Reading changes in a minibinder against a hemerythrin-like domain-containing protein

The target is a hemerythrin-like domain-containing protein: MKRTKQLQPLSRQHHLGLNLSHHAKECGDNPEEITKHWQILTSYLADMHEHFRIEDNLIVNALLPYQSANPEVASVLATLEKQHRLLYELTTNSDDKITVIQVRKLATSLYDHIRFEERELYPIVGKYLTEEELDAIYKASPDDIKHIDEQR

The starting binder is: MSFLEIQMAIFERLDEIEDEDERHRVLFKFNKLYAKLKSAGKSKEEQKEKLKQLLISEGVKFKDYDKLLDEIFNILDQDPDYYKLFQ

Structure prediction before any mutation:
């Protein structure tokens, strides 16, 4: 399956997250290791806030008209909302010392979320959105990686 | 270069691995080994040789492994802190 070109900037941001979350899933009980993985994952997620905003606003709003008649659209929208809520909850309940269990849970949840977006959400986005809606997503996406598209 | 740009540039150099899931898996192994070797203070020559053997062991044939590793290390040199993400 070819990925829709206008989604490539968002998809490229996933490569790092997939590697970081995979690495953090193997976190041991060493306090320095726990702190390091937690800081890397939460820093990545903070850097991705615009990525989440684009998905929650542009992608969700463009897919909503298809939800009632198309079970596959309803399914990916429900999963997207659930997974974004889980990632938010996992990162906002950390006033105490971070445990290895919290690191591994965040890592697994982020890993699964990225794979869901690549394998299930983005194909649906490409199937249903108009060229104008896809272009709006591309324009909103971070600029620092778009020059690669122009060279390809 | 940002960490995202570094990872993307290396990913594109591994284009002989056409399956993206496989390429991500190989890139993960590459990042982990690179971080281990650099953290241990191994020479750049030893890092390249060990990473070359990793790519060979993954069964993906490249036309010129030495040239590939040279290009990847030129990318890695642009951000010497990249390896810390995978320590």
């Amino acid at each position: 399956m070819k990925r829709t070109k206008q989604l490539q900037p968002l998809s490229r941001q996933h490569h790092l997250g997939l590697n970081l979350s995979h690495h953090a899933k193997e976190c041991g009980d060493n306090p320095e290791e726990i702190t390091k993985h937690w800081q890397i994952l939460t820093s990545y997620l903070a850097d991705m806030h615009e990525h989440f905003r684009i998905e929650d606003n542009l992608i969700v709003n463009a897919l909503l008209p298809y939800q009632s008649a198309n079970p596959e659209v309803a399914s990916v929208l429900a999963t997207l909302e659930k997974q974004h809520r889980l990632l938010y909850e996992l990162t906002t309940n950390s006033d105490d010392k971070i445990t290895v269990i919290q690191v591994r849970k965040l890592a697994t949840s982020l890993y699964d979320h990225i794979r869901f977006e690549e394998r299930e959400l983005y194909p649906i986005v490409g199937k249903y959105l108009t060229e104008e809606e896809l272009d709006a997503i591309y324009k909103a996406s971070p600029d620092d990686i778009k020059h690669i598209d122009e060279q390809r | 270069m940002s960490f995202l740009e570094i990872q993307m540039a290396i990913f594109e150099r591994l284009d002989e691995i056409e399956d993206e899931d496989e390429r991500h898996r190989v890139l993960f192994k590459f990042n982990k080994l690179y971080a281990k070797l650099k953290s241990a203070g191994k020479s750049k020559e030893e890092q390249k040789e060990k990473l070359k053997q990793l790519l060979i062991s993954e069964g993906v044939k490249f036309k010129d492994y030495d040239k590939l590793l040279d290009e990847i290390f030129n990318i890695l040199d642009q951000d010497p802190d990249y390896y810390k993400l995978f320590q």

All structures and binding effects described here come from computed predictions, not from measurements.

Binder Glu20, in helix 2, only grazes target Arg3. Does asparagine in place of Glu20 improve or worsen binding?

Prediction: Neither; it looks neutral. Asn20 makes no steady target contact, while binder Glu12 gains a salt bridge to target Arg12. Position 20 is probably too peripheral to matter much. The starting binder remains the reference, the best design so far, on which each mutant is built.

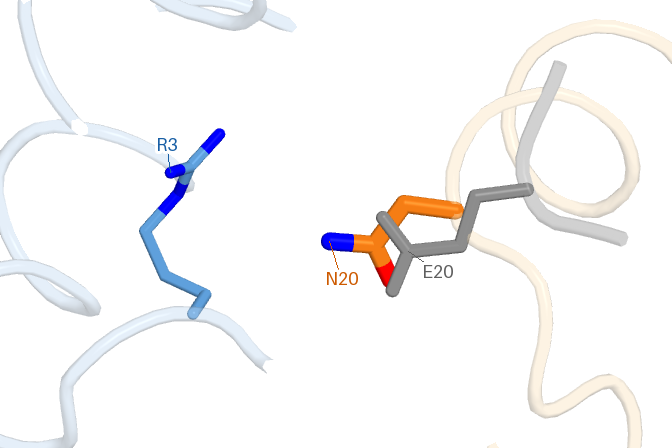
Asparagine in place of binder Glu20 near target Arg3, with the old side chain gray, the new one orange and the target blue. Only one of the repeated predictions is pictured each time, with dashes for its possible hydrogen bonds; the text goes by what most predictions agree on, which may be fewer bonds.

At the binder's C-terminal end, Leu85 rests against target Leu20 and Ile40, and Gln87 hydrogen-bonds with target His23 and Lys36. What happens with isoleucine in place of Leu85 and aspartate in place of Gln87?

Prediction: Binding gets weaker. The mutant has no reliable modelled placement, so contacts cannot show which change is responsible.

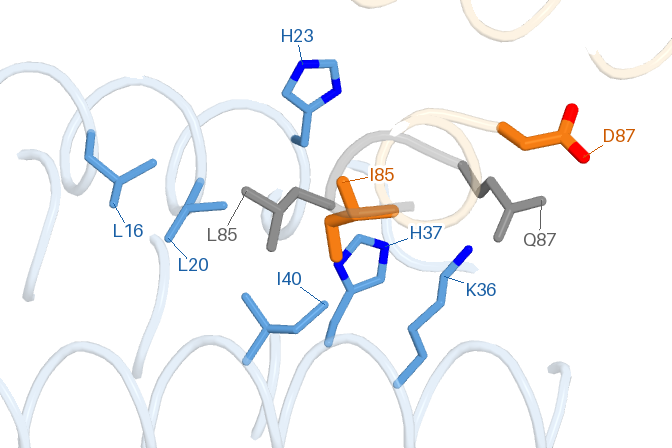
Isoleucine and aspartate in place of binder Leu85 and Gln87, near target Leu20, His23, Lys36 and Ile40.

Binder Phe28, in helix 2, lies against target Asn19, His22 and His23. Does serine in place of Phe28 raise, lower or preserve binding?

Prediction: It lowers it. The bound arrangement is uncertain, but a small serine probably cannot cover the surface that the aromatic ring does.

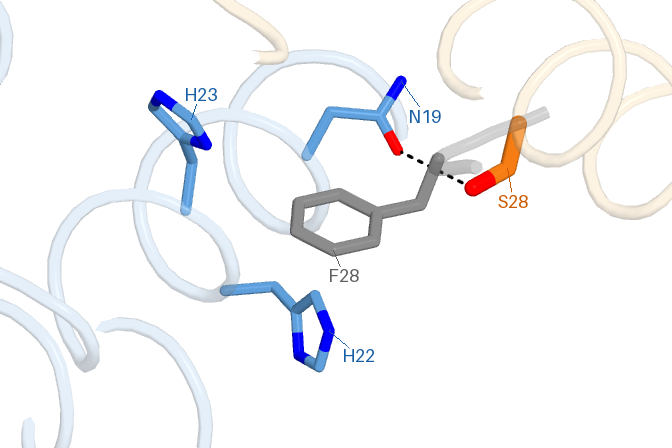
Serine in place of binder Phe28, beside target Asn19, His22 and His23.

Binder Glu5, in helix 1, sits near the like charge of target Asp144. Does threonine in place of Glu5, together with tyrosine in place of Phe28 beside the target histidines, improve binding, or is the pair a liability?

Prediction: It is a liability. No dependable contacts emerge to explain the loss or assign it to either change.

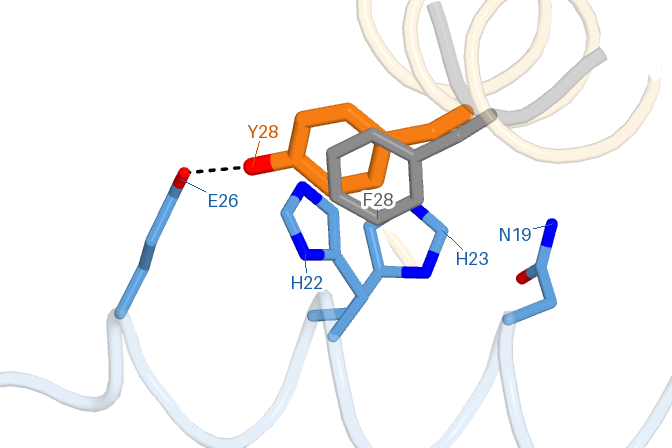
Tyrosine in place of binder Phe28, near target Asn19, His22, His23 and Glu26.

Glutamine in place of binder Glu5 removes the charge beside target Asp144 while keeping the side chain's length. Is this a gain, a loss or neutral for binding?

Prediction: Neutral. Gln5 just brushes Asp144, and binder Glu12 loses its salt bridge to target Arg152. Any relief from repulsion may be small, or offset by the lost bridge.

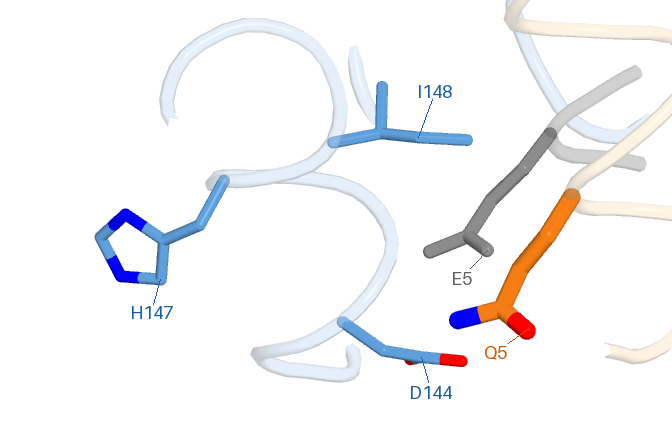
Glutamine in place of binder Glu5, near target Asp144, His147 and Ile148.

Binder Phe28 and Lys32, a helical turn apart, both lean on target His23. What happens with serine in place of Phe28 and asparagine in place of Lys32?

Prediction: Binding gets weaker, and the docking is uncertain. Serine at 28 is already unfavorable alone, so this mutant says little about Asn32.

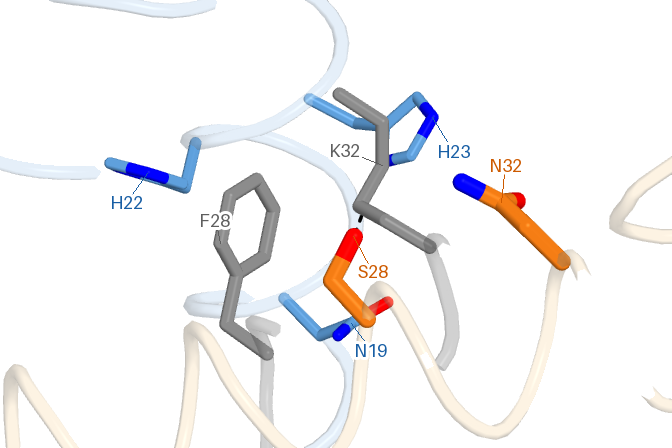
Serine and asparagine in place of binder Phe28 and Lys32, near target Asn19, His22 and His23.

Binder Phe3, near the start of helix 1, makes only glancing contact with target Leu16. Does methionine in place of Phe3 raise, lower or preserve binding?

Prediction: It preserves it. The flexible Met3 reaches target Leu16, Ser43 and Tyr44, and binder Leu4 trades target Gln13 for Tyr44. Extra packing from position 3 apparently adds little.

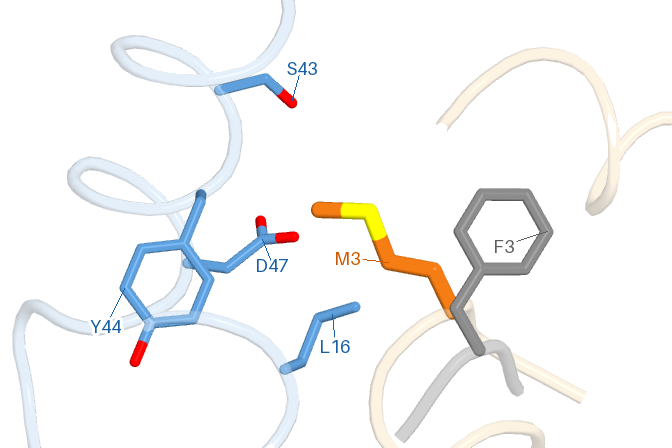
Methionine in place of binder Phe3, near target Leu16, Ser43, Tyr44 and Asp47.

Binder Asp21, in helix 2, forms a salt bridge with target Arg119. Does tyrosine in place of Asp21 improve binding, or is it a liability?

Prediction: It is a liability. The mutant cannot be placed with confidence, but the likely cost is the charge pair, which a bulky neutral ring cannot reproduce.

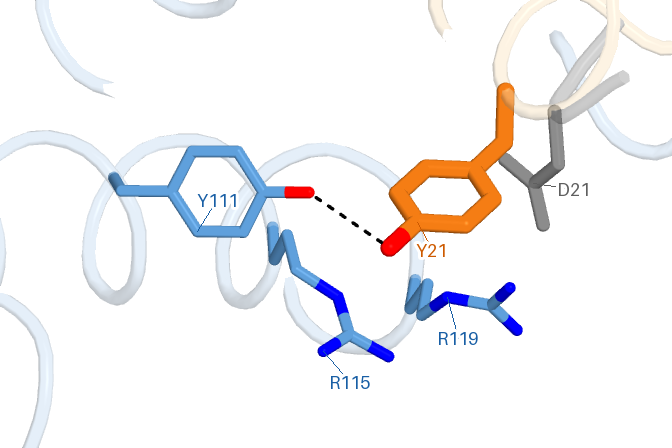
Tyrosine in place of binder Asp21, near target Tyr111, Arg115 and Arg119.

Binder Glu12, in helix 1, pairs its charge with target Arg152. Would you label isoleucine in place of Glu12 a gain, a loss or neutral?

Prediction: Loss. The new contacts are unresolved, though a hydrophobic side chain is plausibly a poor partner for the arginine's charged tip.

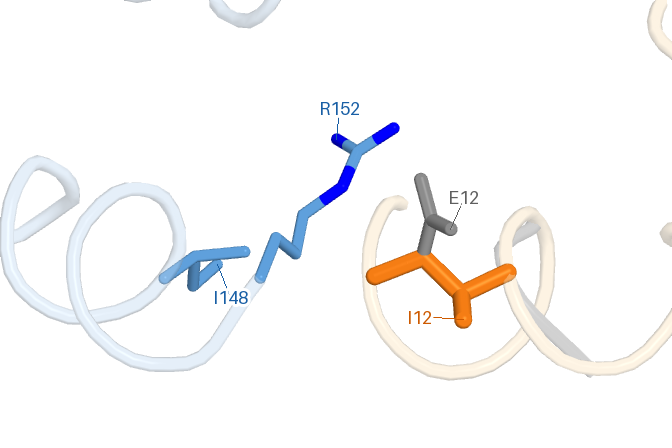
Isoleucine in place of binder Glu12, laid onto the reference pose near target Ile148 and Arg152.

Binder Leu4, in helix 1, nestles against target Gln13 and Leu16, whereas binder Val60 lies in a loop with no steady target contact. Do isoleucine in place of Leu4 and serine in place of Val60 improve or worsen binding?

Prediction: They worsen it, leaving no trustworthy bound model. Serine might disturb the binder's own fold, but this mutant cannot separate the changes.

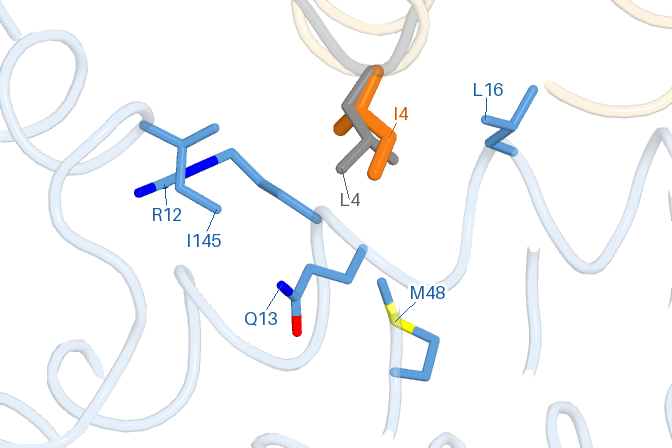
Isoleucine in place of binder Leu4, laid onto the reference pose near target Gln13, Leu16 and Met48.

Return to binder Phe3 and its light touch on target Leu16. What happens with proline in place of Phe3?

Prediction: Binding improves, and this mutant becomes the reference. Pro3 also only skims Leu16, so contacts do not explain the gain. Proline often suits a helix's first turn and may steady the start of helix 1.

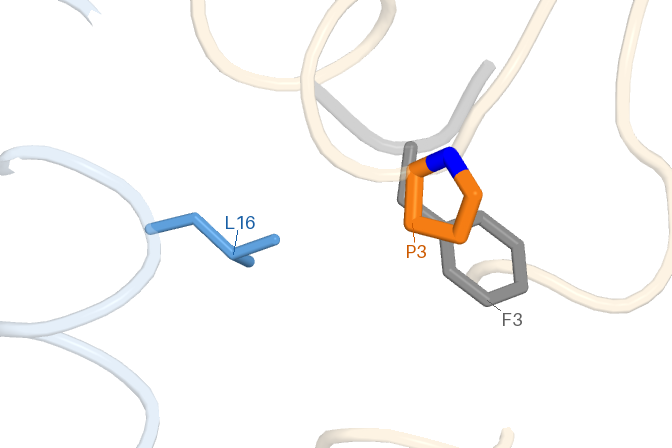
Proline in place of binder Phe3, beside target Leu16.

In this reference, binder Phe28 still covers target Asn19, His22 and His23. Does tyrosine in place of Phe28, on its own, raise, lower or preserve binding?

Prediction: It preserves it. Tyr28 covers the same residues, suggesting that the ring does the work and the hydroxyl adds little here. The reference keeps Phe28.

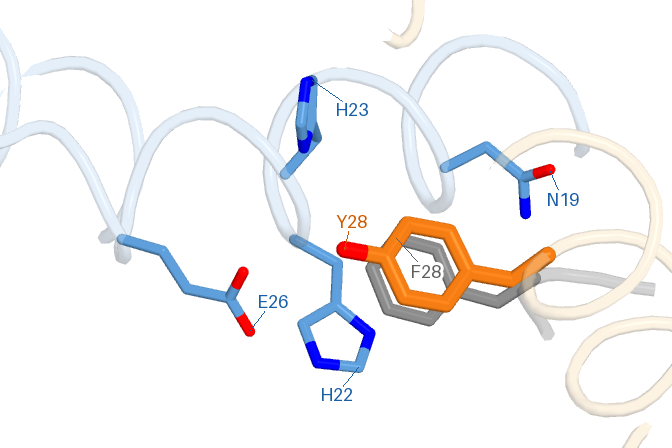
Tyrosine in place of binder Phe28, beside target Asn19, His22, His23 and Glu26.

Binder Lys32 lies along target His23 and now also forms a salt bridge with target Glu26. Does asparagine in place of Lys32 improve binding, or is it a liability?

Prediction: It is a liability. The model offers no firm placement, but short, neutral asparagine presumably lacks the reach and charge to serve both partners.

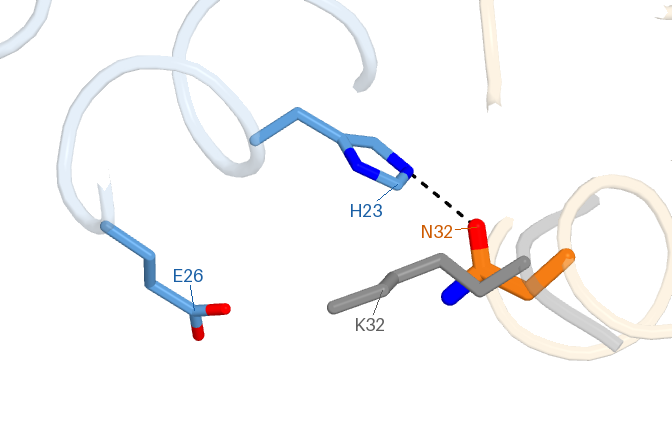
Asparagine in place of binder Lys32, near target His23 and Glu26.

Binder Leu4 meets target Gln13 and Leu16, and binder Phe28 meets target Asn19, His22 and His23. Is isoleucine in place of Leu4, with tyrosine in place of Phe28, a gain, a loss or neutral?

Prediction: A large gain, and both changes join Pro3 in the reference. Ile4 keeps leucine's partners and adds target Tyr44, while Tyr28 keeps its packing and hydrogen-bonds to target His23 and Glu26. Binder Phe86 gains contact with target Leu16 and His23, and binder Glu5 with target Asp144, although binder Glu12 loses its bridge to target Arg152.

Since tyrosine alone is neutral, Ile4 seems necessary, either in itself or by seating the binder so that the hydroxyl finds partners. Both changes appear in earlier losing mutants, which have Phe3 and different accompanying changes, so context probably matters.

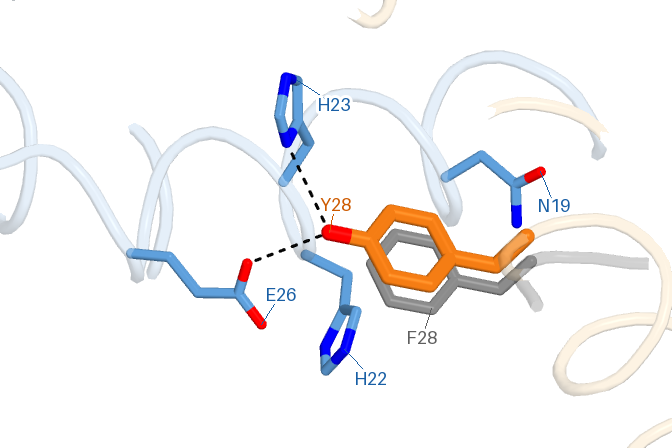
Tyrosine in place of binder Phe28, with target Asn19, His22, His23 and Glu26.

Binder Met8, in helix 1, presses against target Arg12, Ile145 and Ile148. Does alanine in place of Met8 improve or worsen binding?

Prediction: It improves it greatly, and Ala8 enters the reference. Alanine touches only target Arg12, but target Arg152 gains a backbone hydrogen bond with binder Glu12 and a salt bridge with binder Asp15. The smaller, helix-favoring residue may let helix 1 settle closer, giving up local packing for contacts farther along.

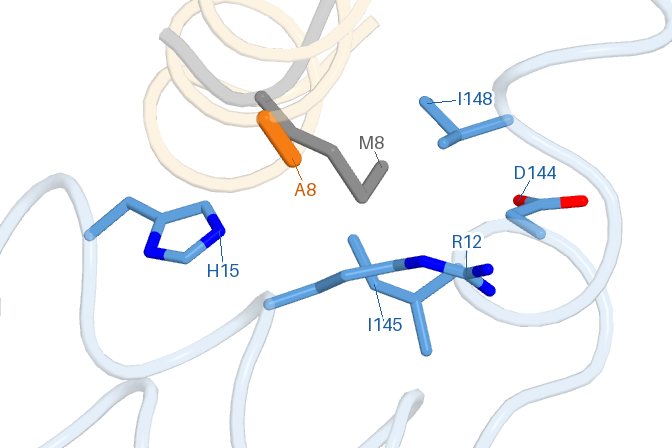
Alanine in place of binder Met8, near target Arg12, Ile145 and Ile148.

Binder Arg13, in helix 1, lies against target Arg152 despite their like charges. What happens with lysine in place of Arg13?

Prediction: Binding is roughly unchanged, and the reference stands. Lys13 has no lasting target contact, and the backbone hydrogen bond between binder Glu12 and target Arg152 disappears. Reduced repulsion may balance the lost contacts.

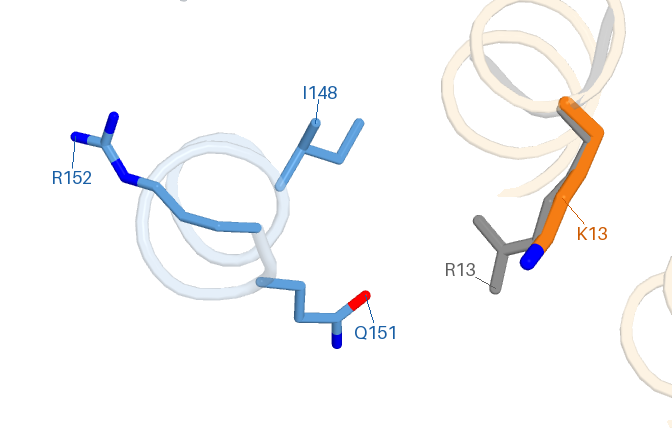
Lysine in place of binder Arg13, near target Ile148, Gln151 and Arg152.

Binder Phe11, in helix 1, rests on target His15, and binder Leu85, in helix 5, on target Leu20 and Ile40. Do leucine in place of Phe11 and isoleucine in place of Leu85 raise, lower or preserve binding?

Prediction: They lower it sharply. Both positions keep their partners, yet binder His24 loses a backbone hydrogen bond with target Asn19, and binder Lys32 its bridge to target Glu26. Altered side-chain shapes may shift how helix 2 sits. Both mutants containing Ile85 fare worse, but neither isolates it.

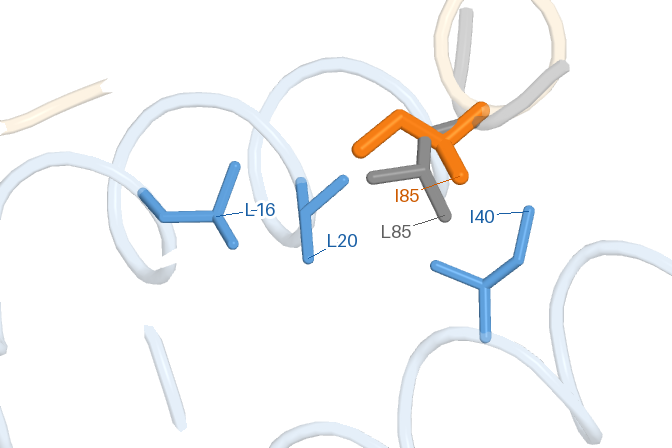
Isoleucine in place of binder Leu85, near target Leu16, Leu20 and Ile40.

Tyrosine in place of binder Phe11 adds a hydroxyl to the ring resting on target His15. Does it improve binding, or is it a liability?

Prediction: Neither; it is neutral, and the reference stands. Tyr11 still lies on His15, suggesting that either ring serves. Elsewhere, binder Glu20 comes near the like charge of target Glu118.

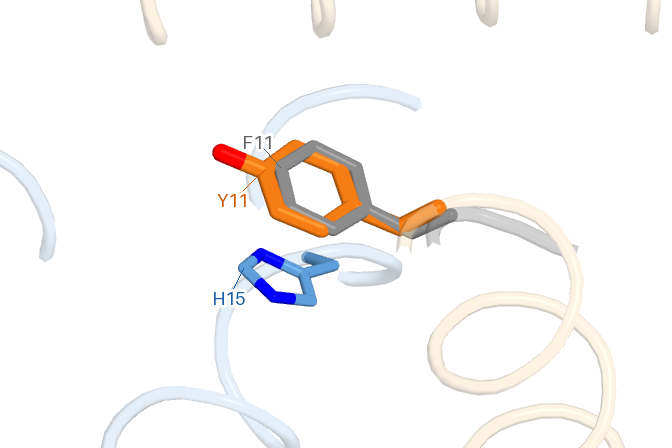
Tyrosine in place of binder Phe11, beside target His15.

The best design overall carries Pro3, Ile4, Ala8 and Tyr28. Its interface is modelled with confidence, and it is predicted to bind far better than the starting binder.

Its sequence is: MSPIEIQAAIFERLDEIEDEDERHRVLYKFNKLYAKLKSAGKSKEEQKEKLKQLLISEGVKFKDYDKLLDEIFNILDQDPDYYKLFQ

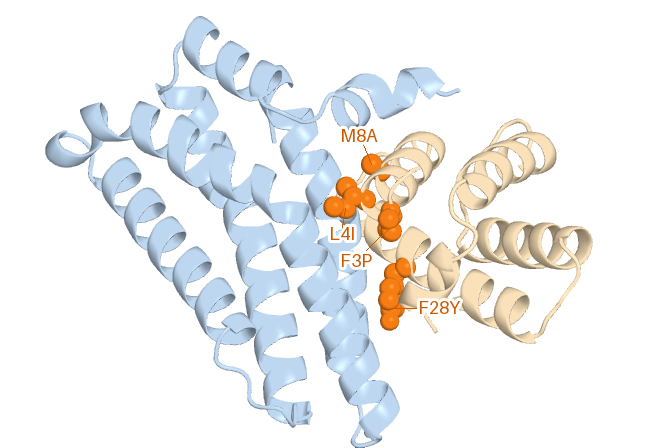
The final complex, with the target pale blue, the binder pale orange and the side chains that differ from the start as orange spheres.

Along binder helix 1, the predictions favor proline at 3, isoleucine at 4 against target Gln13, Leu16, Tyr44 and Met48, and a small alanine at 8 beside target Arg12. Either phenylalanine or tyrosine at 11 suits target His15. In helix 2 they favor an aromatic ring at 28 over target Asn19, His22 and His23, best as tyrosine paired with Ile4. Binder Gln7, His24 and Asn31, never varied, hydrogen-bond with target Asn19, while binder Leu85 and Phe86 cover the hydrophobic patch of target Leu16, Leu20 and Ile40.

Around this center, the predictions favor complementary charges: binder Glu12 and Asp15 near target Arg152, binder Asp21 facing target Arg115 and Arg119, and binder Lys32 facing target Glu26. They disfavor methionine's bulk at 8, serine at 28 and the uncharged replacements tried at 12, 21 and 32. They also caution against leucine at 11 combined with isoleucine at 85, however conservative those changes look.